# Mutating a minibinder against a GCN5-related N-acetyltransferase

The target is a GCN5-related N-acetyltransferase from Eubacteriales.

Target sequence: MHIREANENDLYALLRLYTQLHDNPMPVPDDALRQLWQRMLRMDGQHALLGEEDGEIVSSCVLTVIPNLTHGQRPYALVENVITDGAHRGKGCATAVLHAAEDIAVREGCCKIMLLTASKLESTLRFYERAGYNRHDKTAFIRWLPE

Starting binder: GRELTEEEKRRALQGEDDDEEPSEAAKRYMIAYNFEQWARPFLELVKRAEAGDASVSPQDIEQLRKSLETYRERYLASQ

Computed backbone of the complex, before any changes:
Amino acid sequence: MHIREANENDLYALLRLYTQLHDNPMPVPDDALRQLWQRMLRMDGQHALLGEEDGEIVSSCVLTVIPNLTHGQRPYALVENVITDGAHRGKGCATAVLHAAEDIAVREGCCKIMLLTASKLESTLRFYERAGYNRHDKTAFIRWLPE
Amino acid sequence: GRELTEEEKRRALQGEDDDEEPSEAAKRYMIAYNFEQWARPFLELVKRAEAGDASVSPQDIEQLRKSLETYRERYLASQ
Repeated sequence: MHIREANENDLYALLRLYTQLHDNPMPVPDDALRQLWQRMLRMDGQHALLGEEDGEIVSSCVLTVIPNLTHGQRPYALVENVITDGAHRGKGCATAVLHAAEDIAVREGCCKIMLLTASKLESTLRFYERAGYNRHDKTAFIRWLPE
Repeated sequence: GRELTEEEKRRALQGEDDDEEPSEAAKRYMIAYNFEQWARPFLELVKRAEAGDASVSPQDIEQLRKSLETYRERYLASQ
């Protein structure tokens, strides 16, 4: 597996993966979508990481490094959109993507890296615990905002 | 192979990874699923271009066409 940061040409491969995340339909391409993607690629501290297998993008996460004034002014990082294609699970793909995200967070001086999951599947929760994420250290609160 | 139940389809589309490799039936389902995800936006863009919609990007059509062809080949190989 090859891990790299996304570029301009990865938009649709990533959107195809995202159809497997929270019933997120594939959008029809337009200029607004491409402009959003270009803005995301230019955002400081944001890293869209892709796992590539035989020329196919099969896994991804998005790492955001956030400046911070606590913890000795060390940044922290948030991981979102952890996804592995349904045909490629159980093969260490997300482990490799998360390790690459952790390497970036360490290089940037982050004091912590964190993620949230909507999954209730014990196999998924154990996977994150084996990747080093502690599910009992903090409490998360979610408020969904109006469209 | 047998068709997956609705629950098995939901698990194939759970998004997140774990240490459990999918069954061969689930892999075939995902290959077909991914092919469909490329086909839908491609066909919509072609339809709009044929209707004269100047906002349709030829680059988007070509990029989707290449991806669709790759997944078509995988789908046919999985039959």

All structures and effects on binding here are computed, not measured.

## Trial 1: leucine in place of Pro22, phenylalanine in place of Lys27, glutamate in place of Gln37

Problem: Binder Pro22, in a loop, touches target Ala87 and Arg89. From helix 2, Lys27 meets target Ala87 and Gln37 meets target Thr19. What do these mutations do?

Solution: Predicted binding is much weaker. No reliable complex emerges to explain why, and the start remains the best design so far.

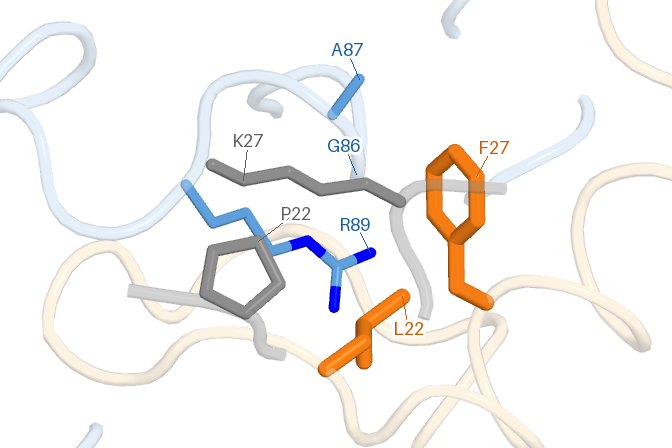
Leucine and phenylalanine in place of Pro22 and Lys27 near target Ala87 and Arg89, with old side chains gray, new ones orange and target residues blue. Each close-up shows one of several predicted models, with close polar atoms joined by dashes; a bond that most other predictions lack is treated as absent in the text.

## Trial 2: aspartate in place of both Leu13 and Glu20

Problem: Leu13, in helix 1, rests against target Gln20, while loop residue Glu20 only grazes the target. Do aspartates suit?

Solution: Predicted affinity falls. Both make only marginal contact, so losing leucine's nonpolar packing may be the cost.

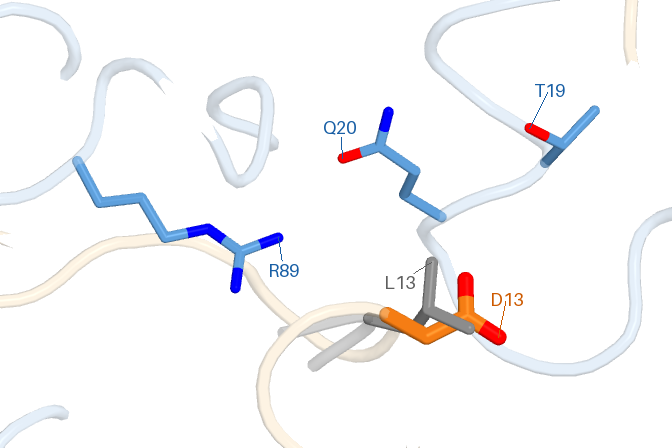
Aspartate in place of Leu13, near target Thr19, Gln20 and Arg89.

## Trial 3: alanine in place of Arg11 and Tyr71, tyrosine in place of Glu16

Problem: Arg11's backbone hydrogen-bonds to target Arg89, loop residue Glu16 to target Thr117 and Tyr128, and Tyr71 in helix 3 to target Arg16 and Glu56. What follows?

Solution: The modelled interaction gets much weaker. Tyr16 lies against target Thr124, but all those bonds vanish, and any could matter.

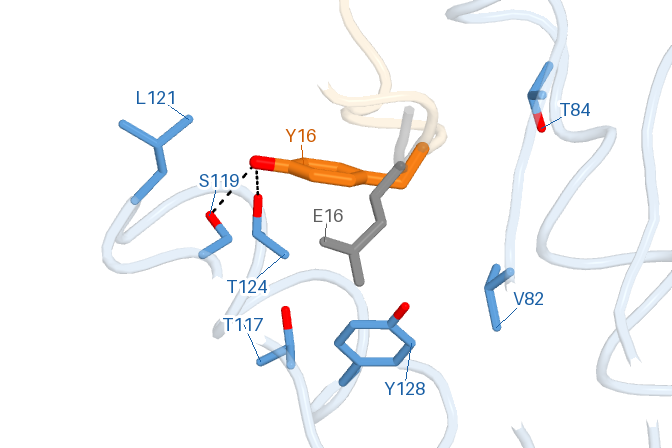
Tyrosine in place of Glu16, near target Thr117, Thr124 and Tyr128.

## Trial 4: glutamine in place of Asn34

Problem: From helix 2, Asn34 hydrogen-bonds to target Arg16, Gln20 and Asp85. Does one extra methylene matter?

Solution: Predicted affinity falls sharply, and the binder cannot be placed with confidence. This polar site probably needs the shorter amide's reach.

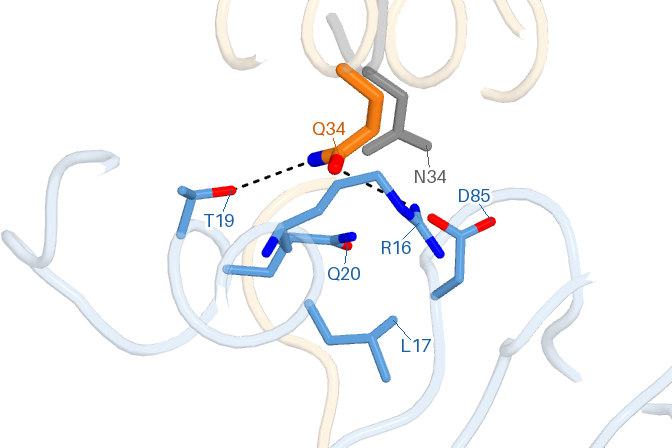
Glutamine in place of Asn34, near target Arg16, Gln20 and Asp85.

## Trial 5: phenylalanine in place of Leu45, glutamate in place of Arg48

Problem: In helix 2, Leu45 sits against target Pro29, which Arg48 just brushes. How does the pair fare?

Solution: A weaker binder is expected. Phe45 keeps that contact and Glu48 has no lasting partner. Binder Leu13 and Pro22 lose some packing, suggesting a shifted fit.

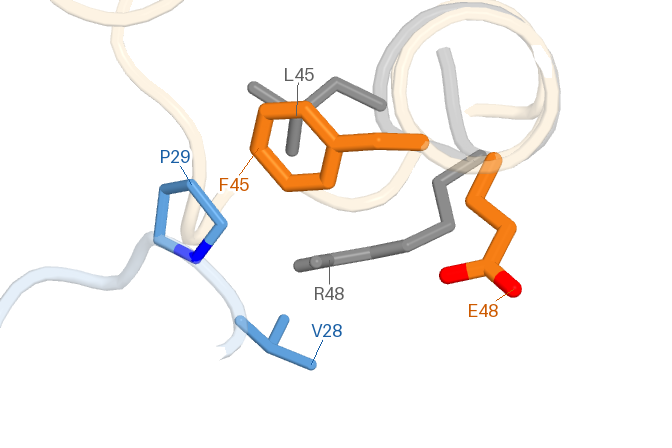
Phenylalanine and glutamate in place of Leu45 and Arg48, near target Val28 and Pro29.

## Trial 6: aspartate in place of Glu16 and Tyr33, methionine in place of Asp60

Problem: Glu16 hydrogen-bonds to target Thr117 and Tyr128, and Tyr33 to target Thr19. Asp60, in helix 3, bonds to target Tyr12 and pairs with target Arg34. What happens?

Solution: Predicted binding is far weaker, with no dependable arrangement. Disturbing three polar sites together may be too much.

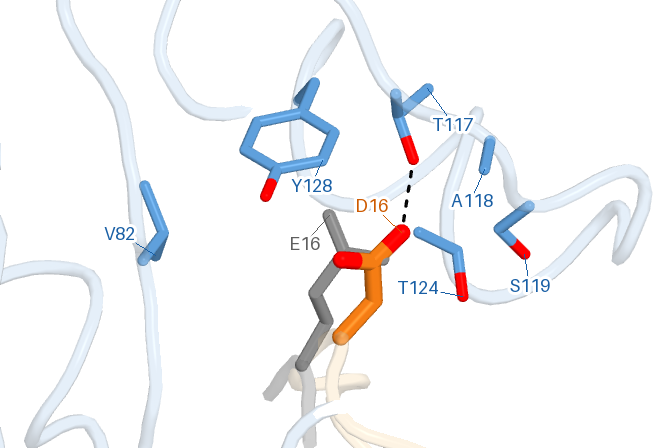
Aspartate in place of Glu16, near target Thr117 and Tyr128.

## Trial 7: alanine in place of Gln14

Problem: Loop residue Gln14 only skims target Gln20, Arg89, Leu121 and Thr124. What does trimming it do?

Solution: The modelled interaction gets weaker. Ala14's faint contacts don't explain this, though distant binder residues Asp60 and Tyr71 lose some packing.

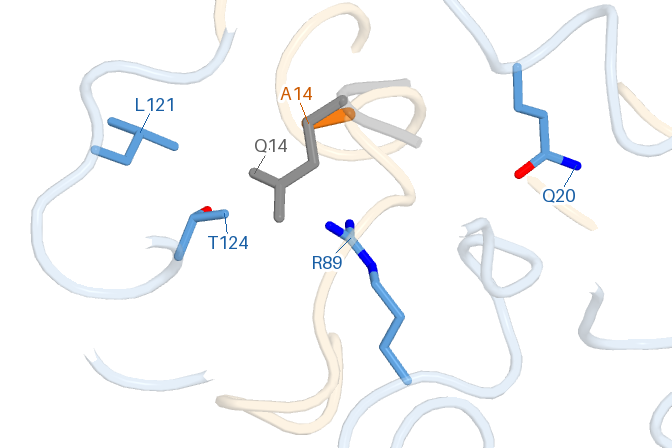
Alanine in place of Gln14, near target Gln20 and Arg89.

## Trial 8: valine in place of Met30, tryptophan in place of Tyr33

Problem: In helix 2, Met30 covers target Gln20, Gly86 and Ala87. Tyr33 lies on target Thr19 and Gln20, hydrogen-bonding to the threonine. How do the new shapes fare?

Solution: Predicted affinity rises, and both mutations carry forward. Val30 still covers target Gly86 and Ala87, while Trp33 keeps the packing and one hydrogen bond. A compact side chain beside a broader ring may fit this patch better, though neither is tested alone.

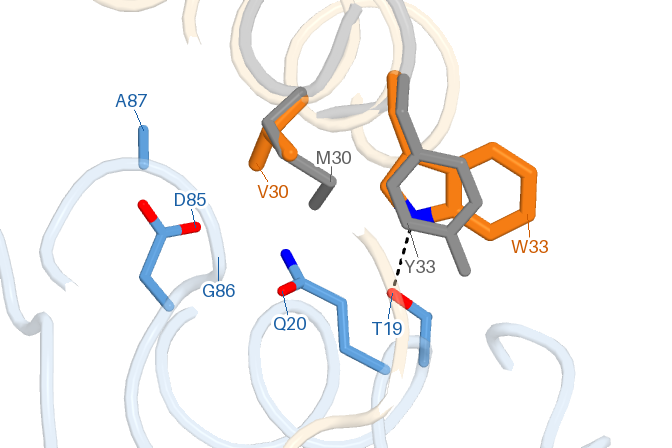
Valine and tryptophan in place of Met30 and Tyr33, near target Thr19, Gln20 and Ala87.

## Trial 9: serine in place of Ala12, aspartate in place of Glu16, histidine in place of Asp60

Problem: Ala12's backbone bonds to target Arg89, Glu16 reaches target Thr117 and Tyr128, and Asp60 forms a salt bridge with target Arg34. What results?

Solution: This is expected to be a much weaker binder. Ser12 and Asp16 hardly make contact, and His60 touches target Arg34 without the bridge. Asp16 is plausibly too short to reach the two hydroxyls.

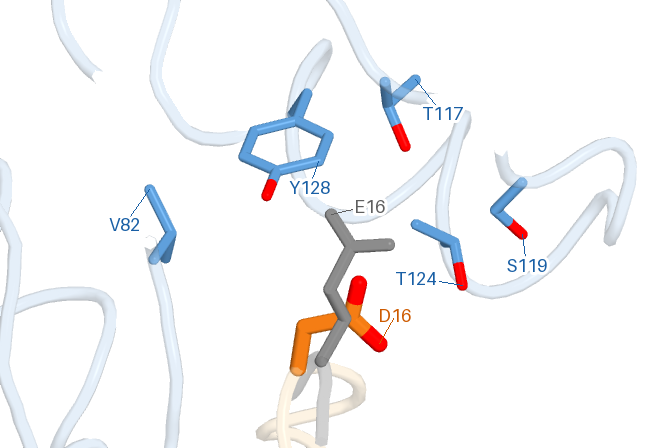
Aspartate in place of Glu16, near target Thr117, Thr124 and Tyr128.

## Trial 10: glutamate in place of Arg11, leucine in place of Gly15, aspartate in place of Gln37

Problem: Arg11 contacts target Arg89 and Leu121, and Gln37 touches target Thr19. Loop residue Gly15 bonds backbone to backbone with target Gln20 and Thr84. What is the effect?

Solution: Predicted affinity falls steeply. Asp37 keeps its contact, Glu11 disengages, and Leu15 meets target Arg89 but loses both backbone bonds. Glycine's smallness may allow that close approach.

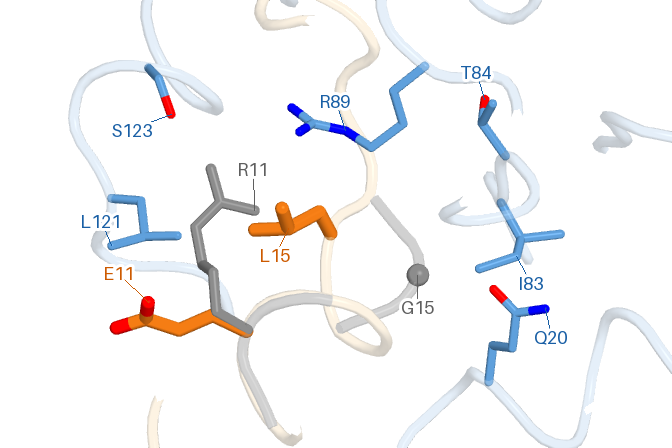
Leucine and glutamate in place of Gly15 and Arg11, near target Gln20, Thr84 and Arg89.

## Trial 11: phenylalanine in place of Trp38

Problem: Trp38, in helix 2, presses against target Tyr12, Ala13 and Arg16. How does a smaller ring do?

Solution: Predicted binding is stronger, and Phe38 joins the best design so far. It touches target Tyr12, Arg16 and now Met26. The ring probably seats better, although two hydrogen bonds disappear elsewhere.

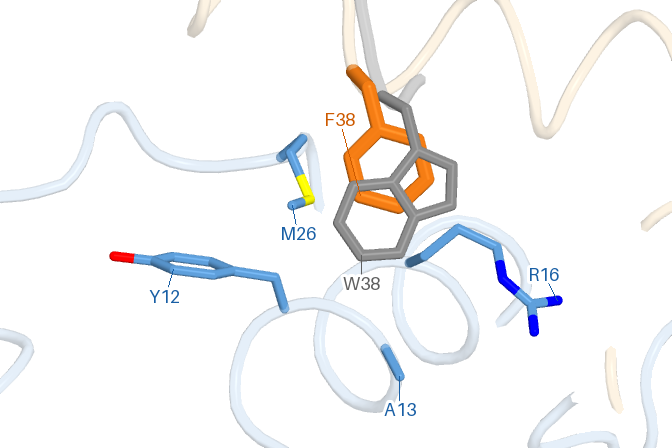
Phenylalanine in place of Trp38, near target Tyr12, Arg16 and Met26.

## Trial 12: valine in place of Arg11, aspartate in place of Glu21, leucine in place of Val30

Problem: Arg11 contacts target Arg89 and Leu121, loop residue Glu21 grazes target Lys91, and Val30 covers target Gly86 and Ala87. What changes?

Solution: The modelled interaction gets far weaker. Asp21 gains a salt bridge to target Lys91, but Val11 loses its backbone bond and Leu30 leaves target Ala87. Those losses may outweigh the gain.

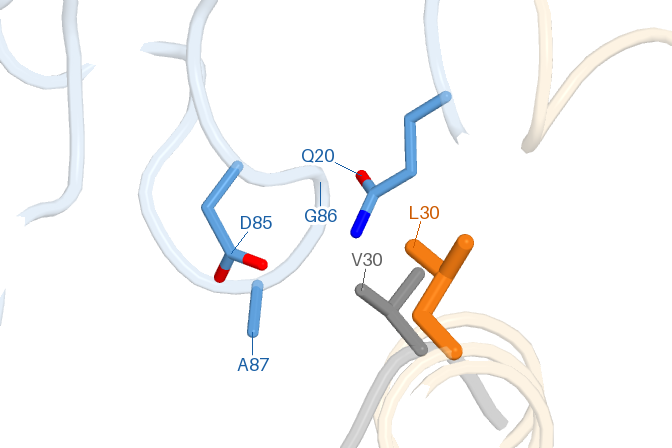
Leucine in place of Val30, near target Gly86 and Ala87.

## Trial 13: leucine in place of both Ala12 and Val30

Problem: Ala12, in helix 1, now just brushes target Gln20, Gly86 and Arg89, while Val30 covers target Gly86 and Ala87. What does added bulk do?

Solution: Predicted binding is much weaker. Leu30 keeps both contacts, and Leu12 takes over binder Arg11's backbone bond to target Arg89. Crowding may displace the binder's neighbouring loop.

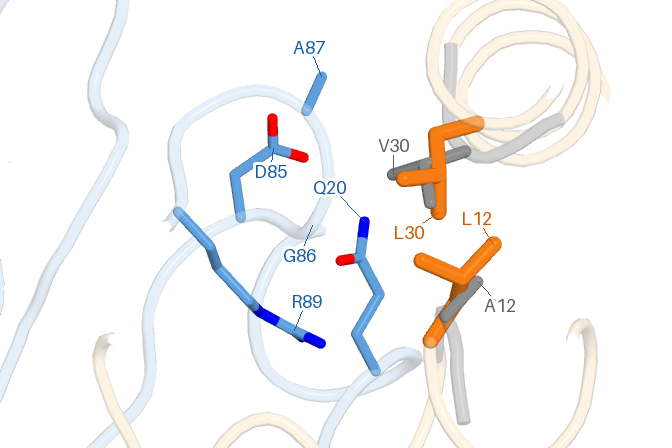
Leucines in place of Val30 and Ala12, near target Gly86, Ala87 and Arg89.

## Trial 14: asparagine in place of Ser55

Problem: Ser55, in the loop before helix 3, has no lasting target contact. Does an amide make a difference?

Solution: Predicted affinity is about the same, so serine stays. Asn55 only grazes target Asp31, apparently too lightly to matter.

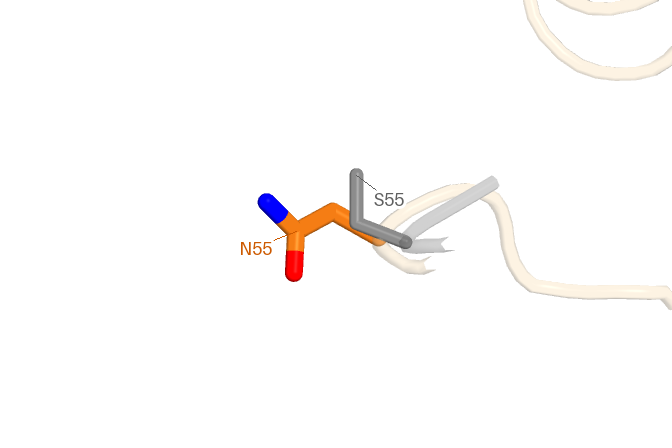
Asparagine in place of Ser55, with no target residue close enough to draw.

## Trial 15: glycine in place of Arg48, tyrosine in place of Gln63

Problem: Arg48 skims target Val28 and Pro29, and Gln63, in helix 3, leans on target Tyr12. What happens?

Solution: Predicted binding is essentially unchanged, and neither mutation is kept. Gly48 has no partner and Tyr63 preserves the packing, so little seems gained or lost.

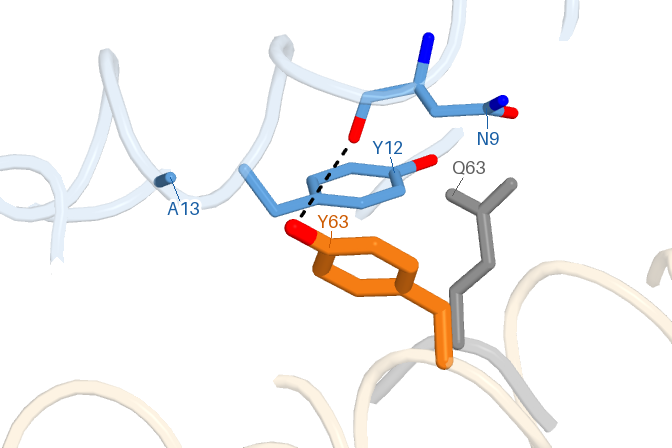
Tyrosine in place of Gln63, near target Asn9 and Tyr12.

## Trial 16: glutamine in place of Leu13, tyrosine in place of Gly15

Problem: Leu13 touches target Gln20, and Gly15 bonds to the backbones of target Gln20 and Thr84. How does this pair fare?

Solution: Predicted affinity falls. Gln13 keeps its contact, and Tyr15 adds packing against target Leu21, His22 and Ile83. That may not repay losing the backbone bond to target Gln20.

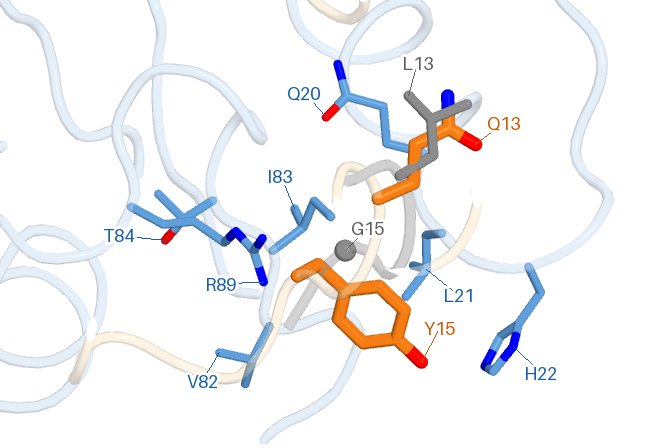
Tyrosine and glutamine in place of Gly15 and Leu13, near target Gln20, His22 and Thr84.

## Trial 17: alanine in place of Leu13, tryptophan in place of Pro22, isoleucine in place of Ser67

Problem: Leu13 meets target Gln20, Pro22 meets target Ala87 and Arg89, and Ser67 in helix 3 lacks a partner. What follows?

Solution: A much weaker binder is expected. Ala13 loses its packing, Trp22 touches target Gly86 and Arg89, and Ile67 reaches target Tyr12 and Ala13. Binder Gly15 and Glu16 each lose a hydrogen bond, suggesting a distorted loop.

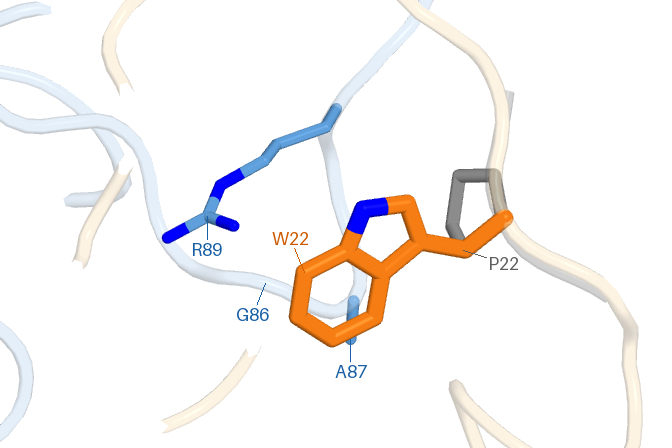
Tryptophan in place of Pro22, near target Gly86, Ala87 and Arg89.

## Trial 18: glycine in place of Asp17, asparagine in place of Ser55, serine in place of Asp60

Problem: Loop residue Asp17 hydrogen-bonds to target Thr84, Gly90 and Ala94. Ser55 is free, and Asp60 bonds to target Tyr12 and Arg34. What results?

Solution: The modelled interaction gets stronger, and all three are kept. Gly17 makes little contact, while Ser60 and Asn55's backbone hydrogen-bond to target Asp31. Removing Asp60's negative charge may let this region approach that acid. Asn55 alone makes no clear difference, so the gain seems to need at least one of the other mutations.

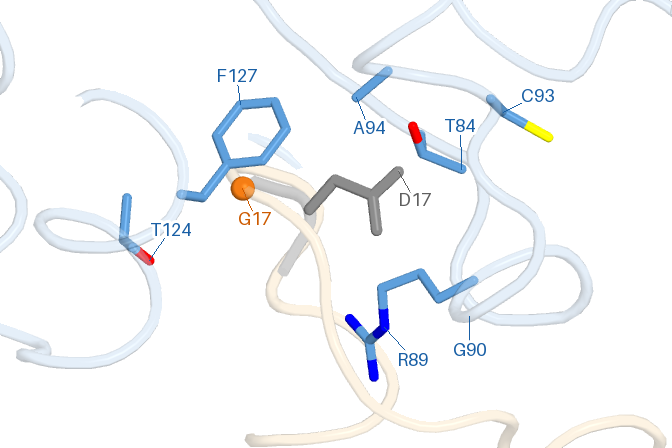
Glycine in place of Asp17, near target Thr84, Gly90 and Ala94.

## The final design and what the target wants

The best design overall carries Gly17, Val30, Trp33, Phe38, Asn55 and Ser60, and its predicted binding is much stronger than the start's.

Final binder: GRELTEEEKRRALQGEGDDEEPSEAAKRYVIAWNFEQFARPFLELVKRAEAGDANVSPQSIEQLRKSLETYRERYLASQ

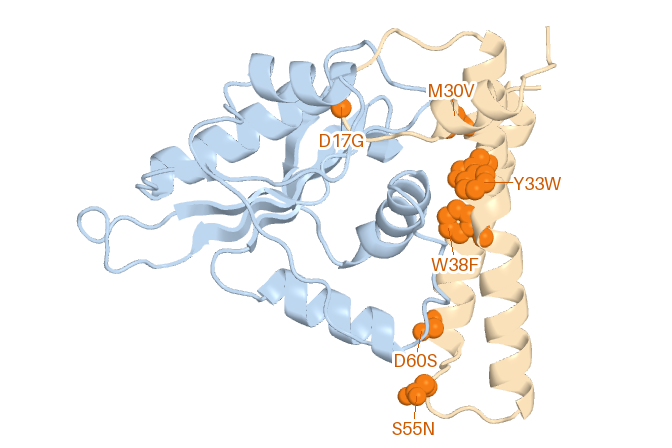
The final complex, with the target pale blue, the binder pale orange and side chains that differ from the start as orange spheres.

In the binder's first loop, the predictions favor glycine at 15 for backbone pairing with target Gln20 and Thr84, and glutamate at 16 to reach target Thr117 and Tyr128. On helix 2, they favor compact valine at 30 together with tryptophan at 33, asparagine's short amide at 34, and phenylalanine at 38 against target Tyr12, Arg16 and Met26. Small, neutral polar residues at 55 and 60 appear to suit target Asp31. Among these positions, only 34 and 38 show an effect through single mutations.

The predictions argue against lengthening binder Asn34 or trimming Gln14 and, less certainly, against shortening Glu16, replacing Leu13 or Pro22, or adding bulk at 12, 15 or 30.